The target was a CdiI immunity protein domain-containing protein from Enterobacterales. Its binding site combined the N-terminal segment with neighbouring helices and a short loop, a surface of exposed hydrophobic side chains bordered by charged ones.

Target sequence: MKRNVFILESLLKVFDANYVVDSDVSLLSGLDVNNKHDLKKACELLLKDEYFSFSDKERNDFISTIDYFLEDKGCEFEDLLGNLSLVFDDDILNNRGFIFNIRDIISSY

Starting design, a minibinder of 94 residues: SNLSDKEKIEIIKELLDEAEEKFDEIEEDPSLSYEEQKEKILEAVQEKLDEAFEKLPDLKPKYEKRAEQQNFVAMMLLDSLLEIAEEELEAENQ

All structures and binding effects described here were predicted by computation, and none was measured. In the starting model, the binder's first helix lay along the target's N terminus, its second helix covered target Phe6 and Glu9, and a loop and the fourth helix reached the target's stretch from Glu50 to Phe62. Each trial was built on the best design so far and compared with it.

Trial 1 introduced p.Glu27Lys in the binder's first helix, where the glutamate had rested against target Lys2 and Asn4. The variant outperformed the starting design in silico and was carried forward. Lys27 hydrogen-bonded to the backbone of target Arg3, plausibly because lysine can donate to a carbonyl where glutamate cannot. Contacts also shifted elsewhere, with binder Gln37 reaching target Phe6 and binder Val73 reaching target Phe54.

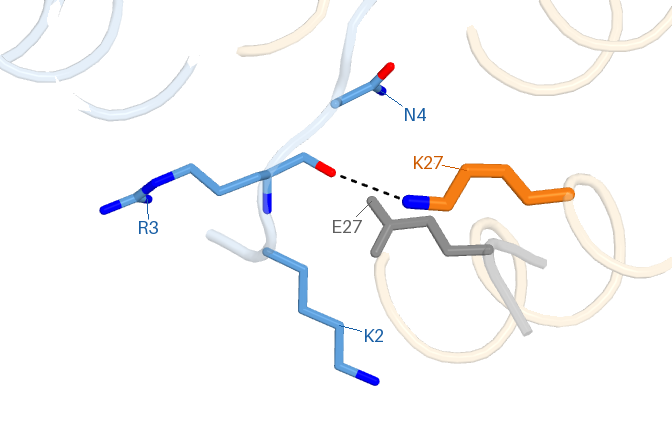
The p.Glu27Lys substitution, with the old side chain in gray, the new one in orange, and target Lys2, Arg3 and Asn4 in blue. Here and below, any dashes link polar atoms that lie close in one sampled model; the discussion ignores those that don't recur across predictions.

Trial 2 made p.Ala19Val, at a first-helix position with no lasting target contact. It outperformed the best design so far in silico by a wide margin and was kept. Valine made no steady contact either, but binder Glu20 gained a salt bridge to target Arg3 and binder Phe23 settled against Arg3 and Asn4, while binder Lys27 lost its backbone bond. The larger side chain may have acted indirectly, by adjusting how the helix sat.

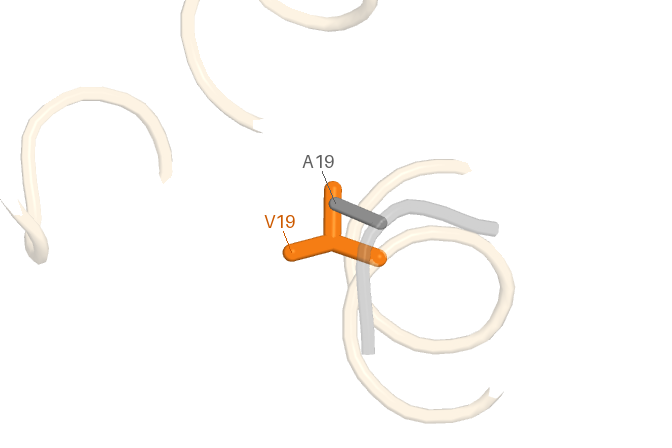
The p.Ala19Val substitution, with no target residue near enough to be drawn.

Trial 3 tested p.Leu16Gln in the same helix, where the leucine had no steady contact with the target. The variant underperformed badly in silico. Glutamine did not engage the target either, so the contacts left this result unexplained.

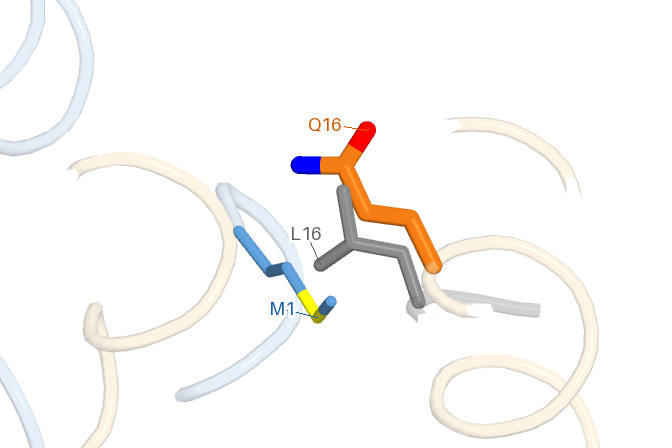
The p.Leu16Gln substitution, shown with target Met1.

Trial 4 combined p.Tyr34His and p.Asp79Trp. Binder Tyr34, in the second helix, had lain against target Phe6, Asp79, Leu80 and Asn83 and hydrogen-bonded to Glu9. The binder's own Asp79, in the fourth helix, had sat near the like-charged target Asp61. In silico, the pair underperformed by a large margin. The binder could not be placed reliably on the target, and the cost of a smaller ring could not be separated from that of a bulky tryptophan.

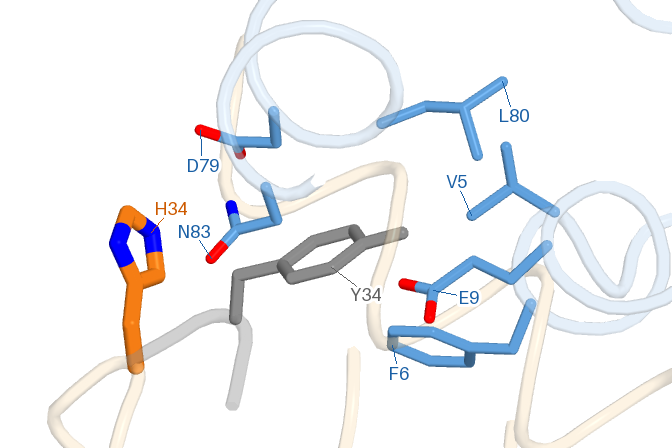
The p.Tyr34His substitution, overlaid on the earlier design's pose, with target Phe6, Glu9, Asp79, Leu80 and Asn83.

Trial 5 paired p.Leu16Gln with p.Glu20Asp in the first helix. Leu16 had made no steady target contact, whereas Glu20 had touched target Met1 and formed a salt bridge with Arg3. This variant outperformed the best design so far in silico, and both substitutions were retained. The shorter Asp20 kept Met1 but gave up the salt bridge, and binder Met75 left target Ile7. Comparison with trial 3 showed that aspartate helped when Gln16 was present, although the contacts did not reveal why.

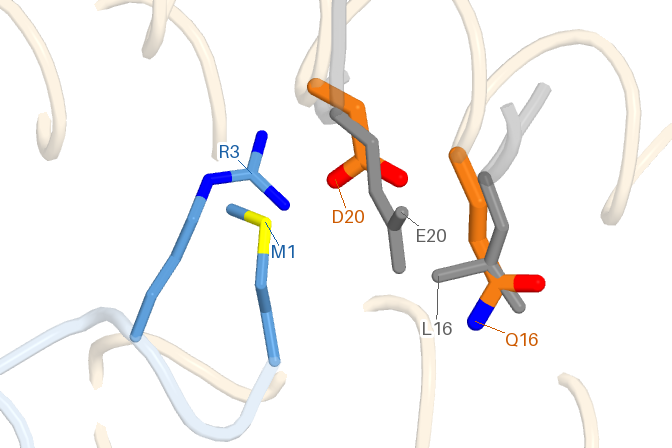
The p.Glu20Asp and p.Leu16Gln substitutions beside target Met1 and Arg3.

Trial 6 put p.Tyr34His together with p.Lys38Leu in the second helix. Both original residues had touched target Phe6 and engaged Glu9, the tyrosine by a hydrogen bond and the lysine by a salt bridge. The combination heavily underperformed in silico. No dependable binding arrangement emerged, perhaps because both partners of the target's glutamate had been altered at once.

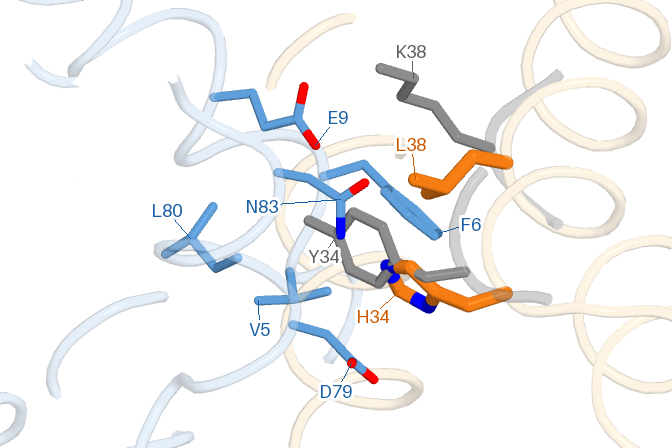
The p.Tyr34His and p.Lys38Leu substitutions, superimposed on the earlier design's pose, near target Phe6, Glu9 and Leu80.

Trial 7 joined p.Tyr34His to p.Ile41Leu, replacing second-helix residues that had both leaned on target Phe6. It underperformed the best design so far in silico by a wide gap. Leu41 still touched Phe6, and His34 kept target Phe6, Asn83 and Glu9 but no longer reached target Asp79 or Leu80. Binder Phe23 also lost target Met1 and Arg3, and binder Asp24 lost its salt bridge to Arg3. The smaller ring may have covered too little surface, though the leucine could have contributed.

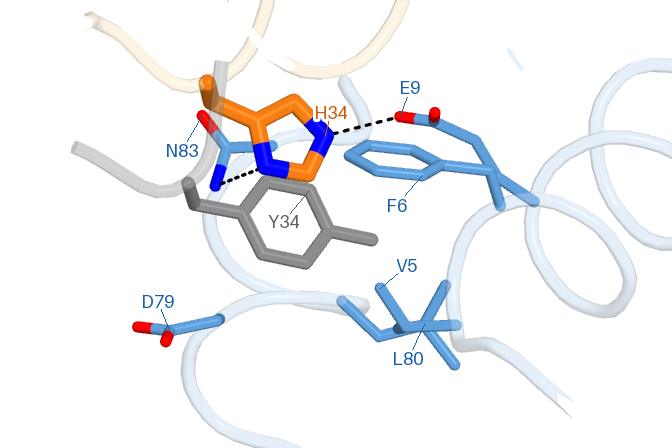
The p.Tyr34His substitution among target Val5, Phe6, Glu9, Asp79, Leu80 and Asn83.

Trial 8 made p.Tyr34Leu alone, replacing the ring that had spanned target Phe6 and Leu80 and bonded to Glu9. The variant greatly underperformed in silico. Its position on the target was uncertain. Leucine is hydrophobic but lacks tyrosine's reach, flat face and hydroxyl, which suggested that hydrophobicity alone was insufficient here.

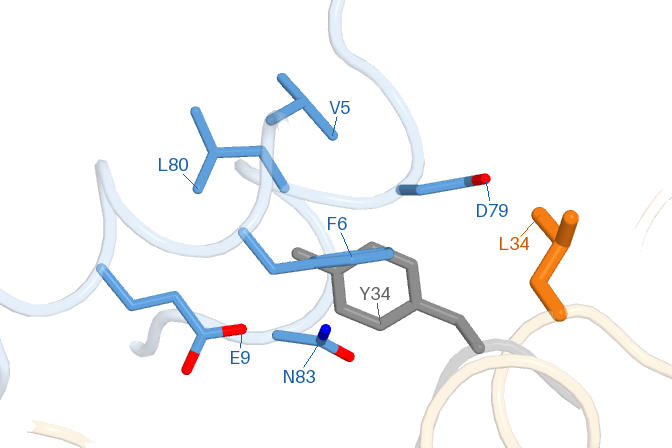
The p.Tyr34Leu substitution with target Val5, Phe6, Glu9, Asp79, Leu80 and Asn83.

Trial 9 combined p.Ile41Gly and p.Asn71Ser. Ile41 had touched target Phe6. Asn71, in the binder's loop, had hydrogen-bonded to target Glu50, paired backbone to backbone with Ser53, and rested on Ser53 and Phe54. Together the substitutions underperformed severely in silico. Gly41 made no steady contact, and Ser71 only grazed target Glu58. Separate parts of the interface had apparently loosened, and glycine may also have destabilized the helix.

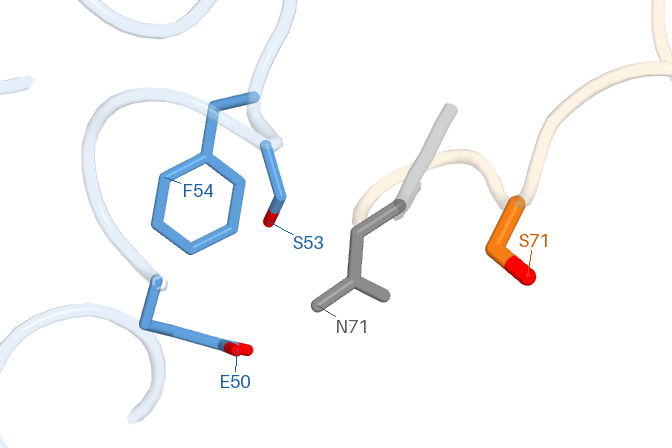
The p.Asn71Ser substitution near target Glu50, Ser53 and Phe54.

Trial 10 introduced p.Gln70Ala in the loop, where glutamine had hydrogen-bonded to target Glu58. In silico it underperformed by a large margin. Alanine merely brushed target Ser53. Losing a hydrogen-bond donor facing a carboxylate was the likely cost, which new contacts, such as binder Glu83 with target Ser55, did not offset.

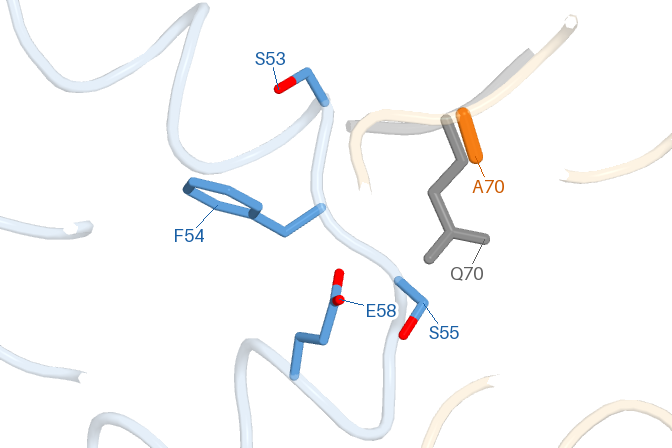
The p.Gln70Ala substitution with target Ser53, Phe54, Ser55 and Glu58.

Trial 11 tested p.Phe23Tyr in the first helix, where the ring had lain against target Met1, Arg3 and Asn4. The variant strongly underperformed in silico. Tyr23 hydrogen-bonded to the backbone of target Arg3 and Val5 and touched Asn4 and Phe6, but left Met1. Satisfying the hydroxyl may have drawn the ring out of a better position, a reminder that new hydrogen bonds need not improve predicted binding.

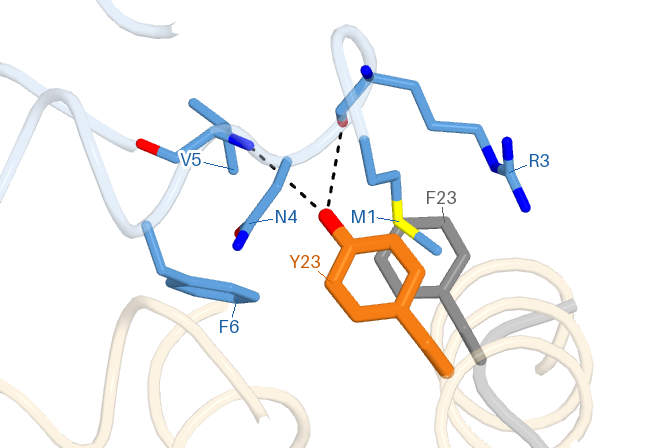
The p.Phe23Tyr substitution beside target Met1, Arg3, Asn4, Val5 and Phe6.

Trial 12 paired p.Ile41Glu with p.Asn71Ser, changing the binder's isoleucine on target Phe6 and its asparagine on target Glu50, Ser53 and Phe54. The pair underperformed in silico, though less severely than that of trial 9. Ser71 preserved the asparagine's contacts this time, and Glu41 touched Phe6 while hydrogen-bonding to target Asn4. However, binder Phe23 lost Arg3 and Asn4, and the salt bridge from binder Asp24 broke. The new charge may have disturbed the neighbouring helix, but neither substitution was tested alone.

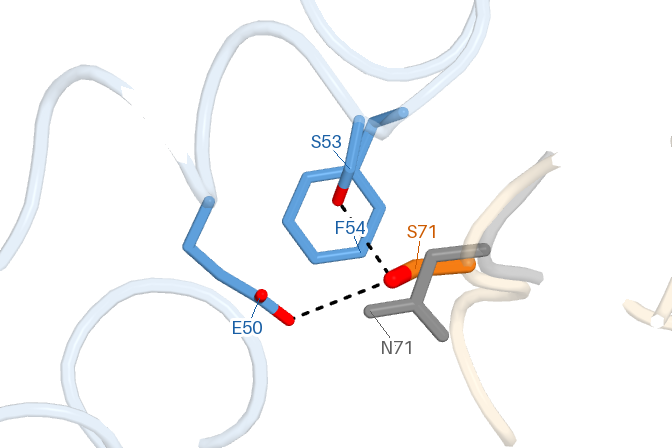
The p.Asn71Ser substitution facing target Glu50, Ser53 and Phe54.

Trial 13 made p.Val73Tyr in the loop. Valine had nestled among target Phe54, Glu58 and Phe62, with its backbone hydrogen-bonded to Glu58. The substitution underperformed sharply in silico. Tyr73 touched target Ser10 and Phe54 instead, and binder Gln70 lost its bond to Glu58. The ring was probably too large for the space that valine had filled.

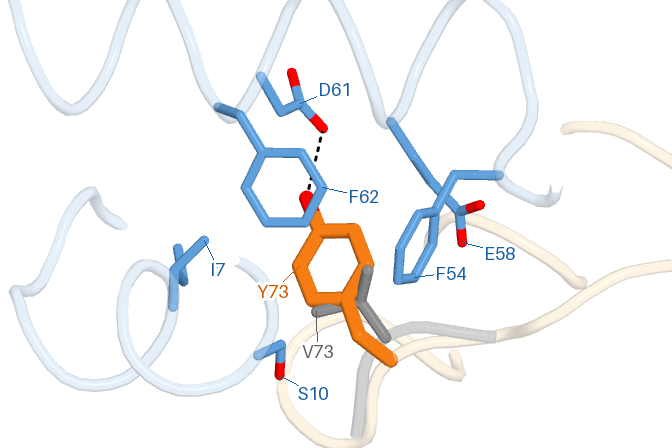
The p.Val73Tyr substitution with target Ile7, Ser10, Phe54, Glu58, Asp61 and Phe62.

Trial 14 combined p.Phe23Tyr and p.Lys38Leu. Phe23 had covered the target's N terminus, while Lys38 had touched target Phe6 and paired with Glu9. This design underperformed the best design so far in silico by a long way. Its placement was too uncertain to assign contacts. Because the tyrosine had already been costly alone, the effect of removing the lysine remained unclear.

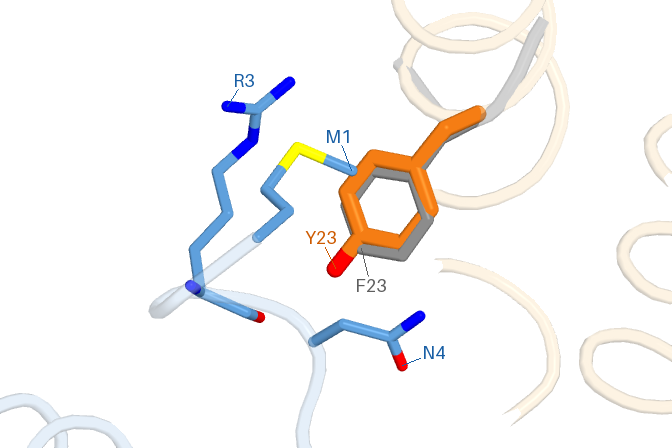
The p.Phe23Tyr substitution, overlaid on the earlier design's pose, with target Met1, Arg3 and Asn4.

Trial 15 brought p.Asp20Leu and p.Phe23Met into the first helix. Both old residues had touched target Met1, and Phe23 had also met Arg3 and Asn4. In silico, the variant underperformed heavily. Leu20 had no lasting contact, Met23 kept only Asn4, and the binder's loop lost bonds to target Ser53 and Glu58. A flexible methionine may have replaced the ring poorly, although losing the aspartate could also have mattered.

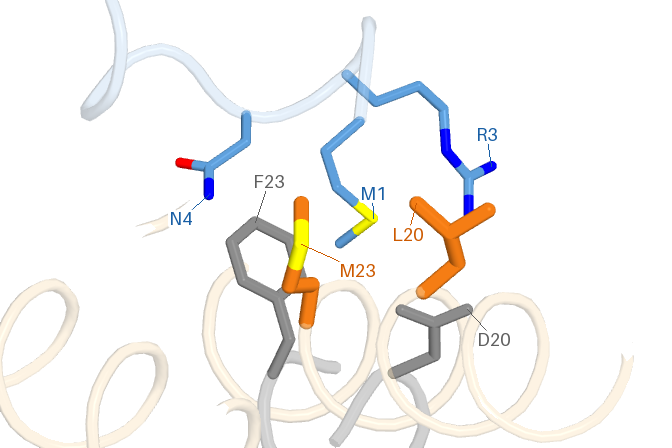
The p.Phe23Met and p.Asp20Leu substitutions near target Met1, Arg3 and Asn4.

Trial 16 tested p.Val73Leu, lengthening the loop residue that had sat against target Phe54, Glu58 and Phe62. It underperformed in silico by a wide margin. Leu73 lay against target Ser10 and Lys13 instead, while binder Gln70 and Asn71 lost target Glu58 and Ser53, respectively. As with tyrosine, extra bulk seemed to displace the loop.

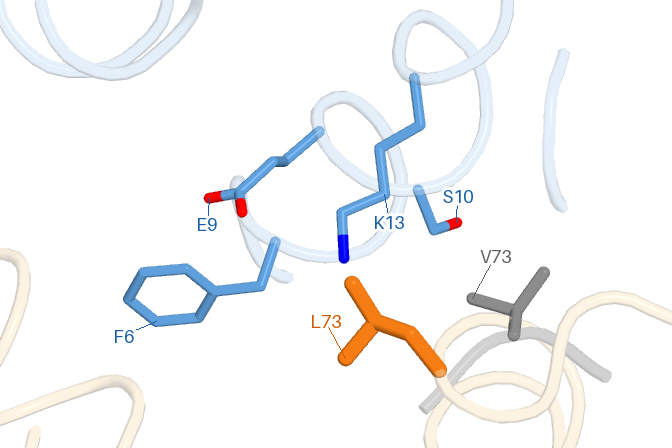
The p.Val73Leu substitution, with the old binder superimposed on the new pose, near target Phe6, Glu9, Ser10 and Lys13.

Trial 17 introduced p.Tyr34Ala, at the second-helix residue that had contacted target Phe6, Glu9, Asp79, Leu80 and Asn83. The variant greatly underperformed in silico. Alanine touched only target Asp79, and binder Gln37 lost Phe6. As the histidine and leucine variants had suggested, this position appeared to need both a large ring and a polar tip.

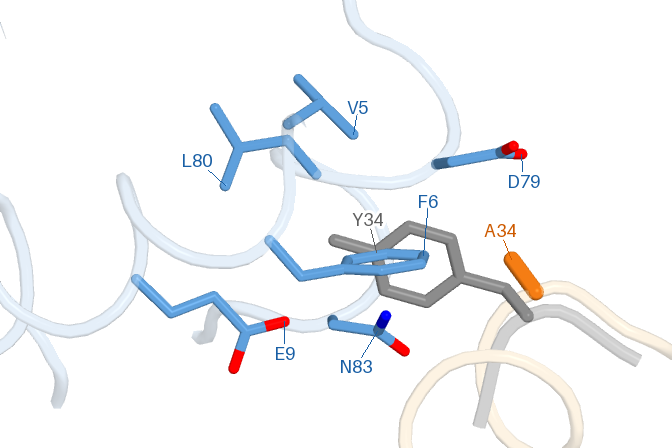
The p.Tyr34Ala substitution among target Val5, Phe6, Glu9, Asp79, Leu80 and Asn83.

The best design overall came from trial 5 and carried p.Leu16Gln, p.Ala19Val, p.Glu20Asp and p.Glu27Lys. It far outperformed the starting design in silico, with a confidently predicted interface.

Final sequence: SNLSDKEKIEIIKELQDEVDEKFDEIKEDPSLSYEEQKEKILEAVQEKLDEAFEKLPDLKPKYEKRAEQQNFVAMMLLDSLLEIAEEELEAENQ

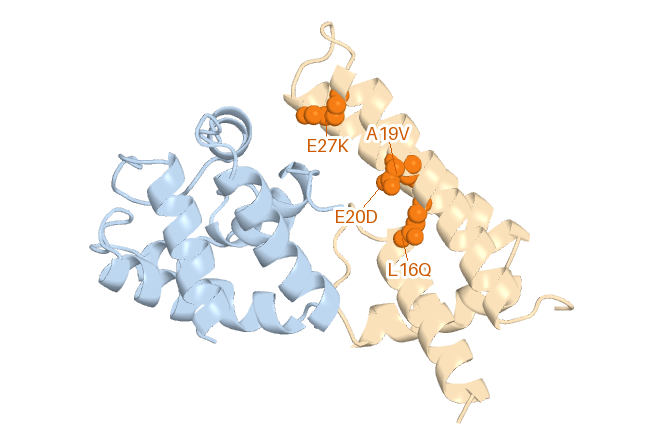
The whole final complex, with the target in pale blue, the binder in pale orange, and side chains that differ from the start as orange spheres.

Against this target, the predictions favored a binder that surrounded target Phe6 and offered polar partners to Glu9. Binder Tyr34 did both, supported by the positive Lys38, the hydrophobic Ile41 and Gln37, although these neighbours were never varied alone. Along the target's N terminus, the favored arrangement was a plain aromatic ring at binder position 23, with Asp20 on target Met1 and Asp24 paired with target Arg3. Binder Val19 and Lys27 were also preferred, despite making no steady target contact in the final model.

In the binder's loop, the predictions favored hydrogen-bonding side chains at positions 70 and 71, facing target Glu58 and Glu50, and a compact valine at 73 against target Phe54 and Phe62. They disfavored shrinking binder Tyr34, adding a hydroxyl to Phe23, removing the amide of Gln70, or enlarging Val73 by even one carbon.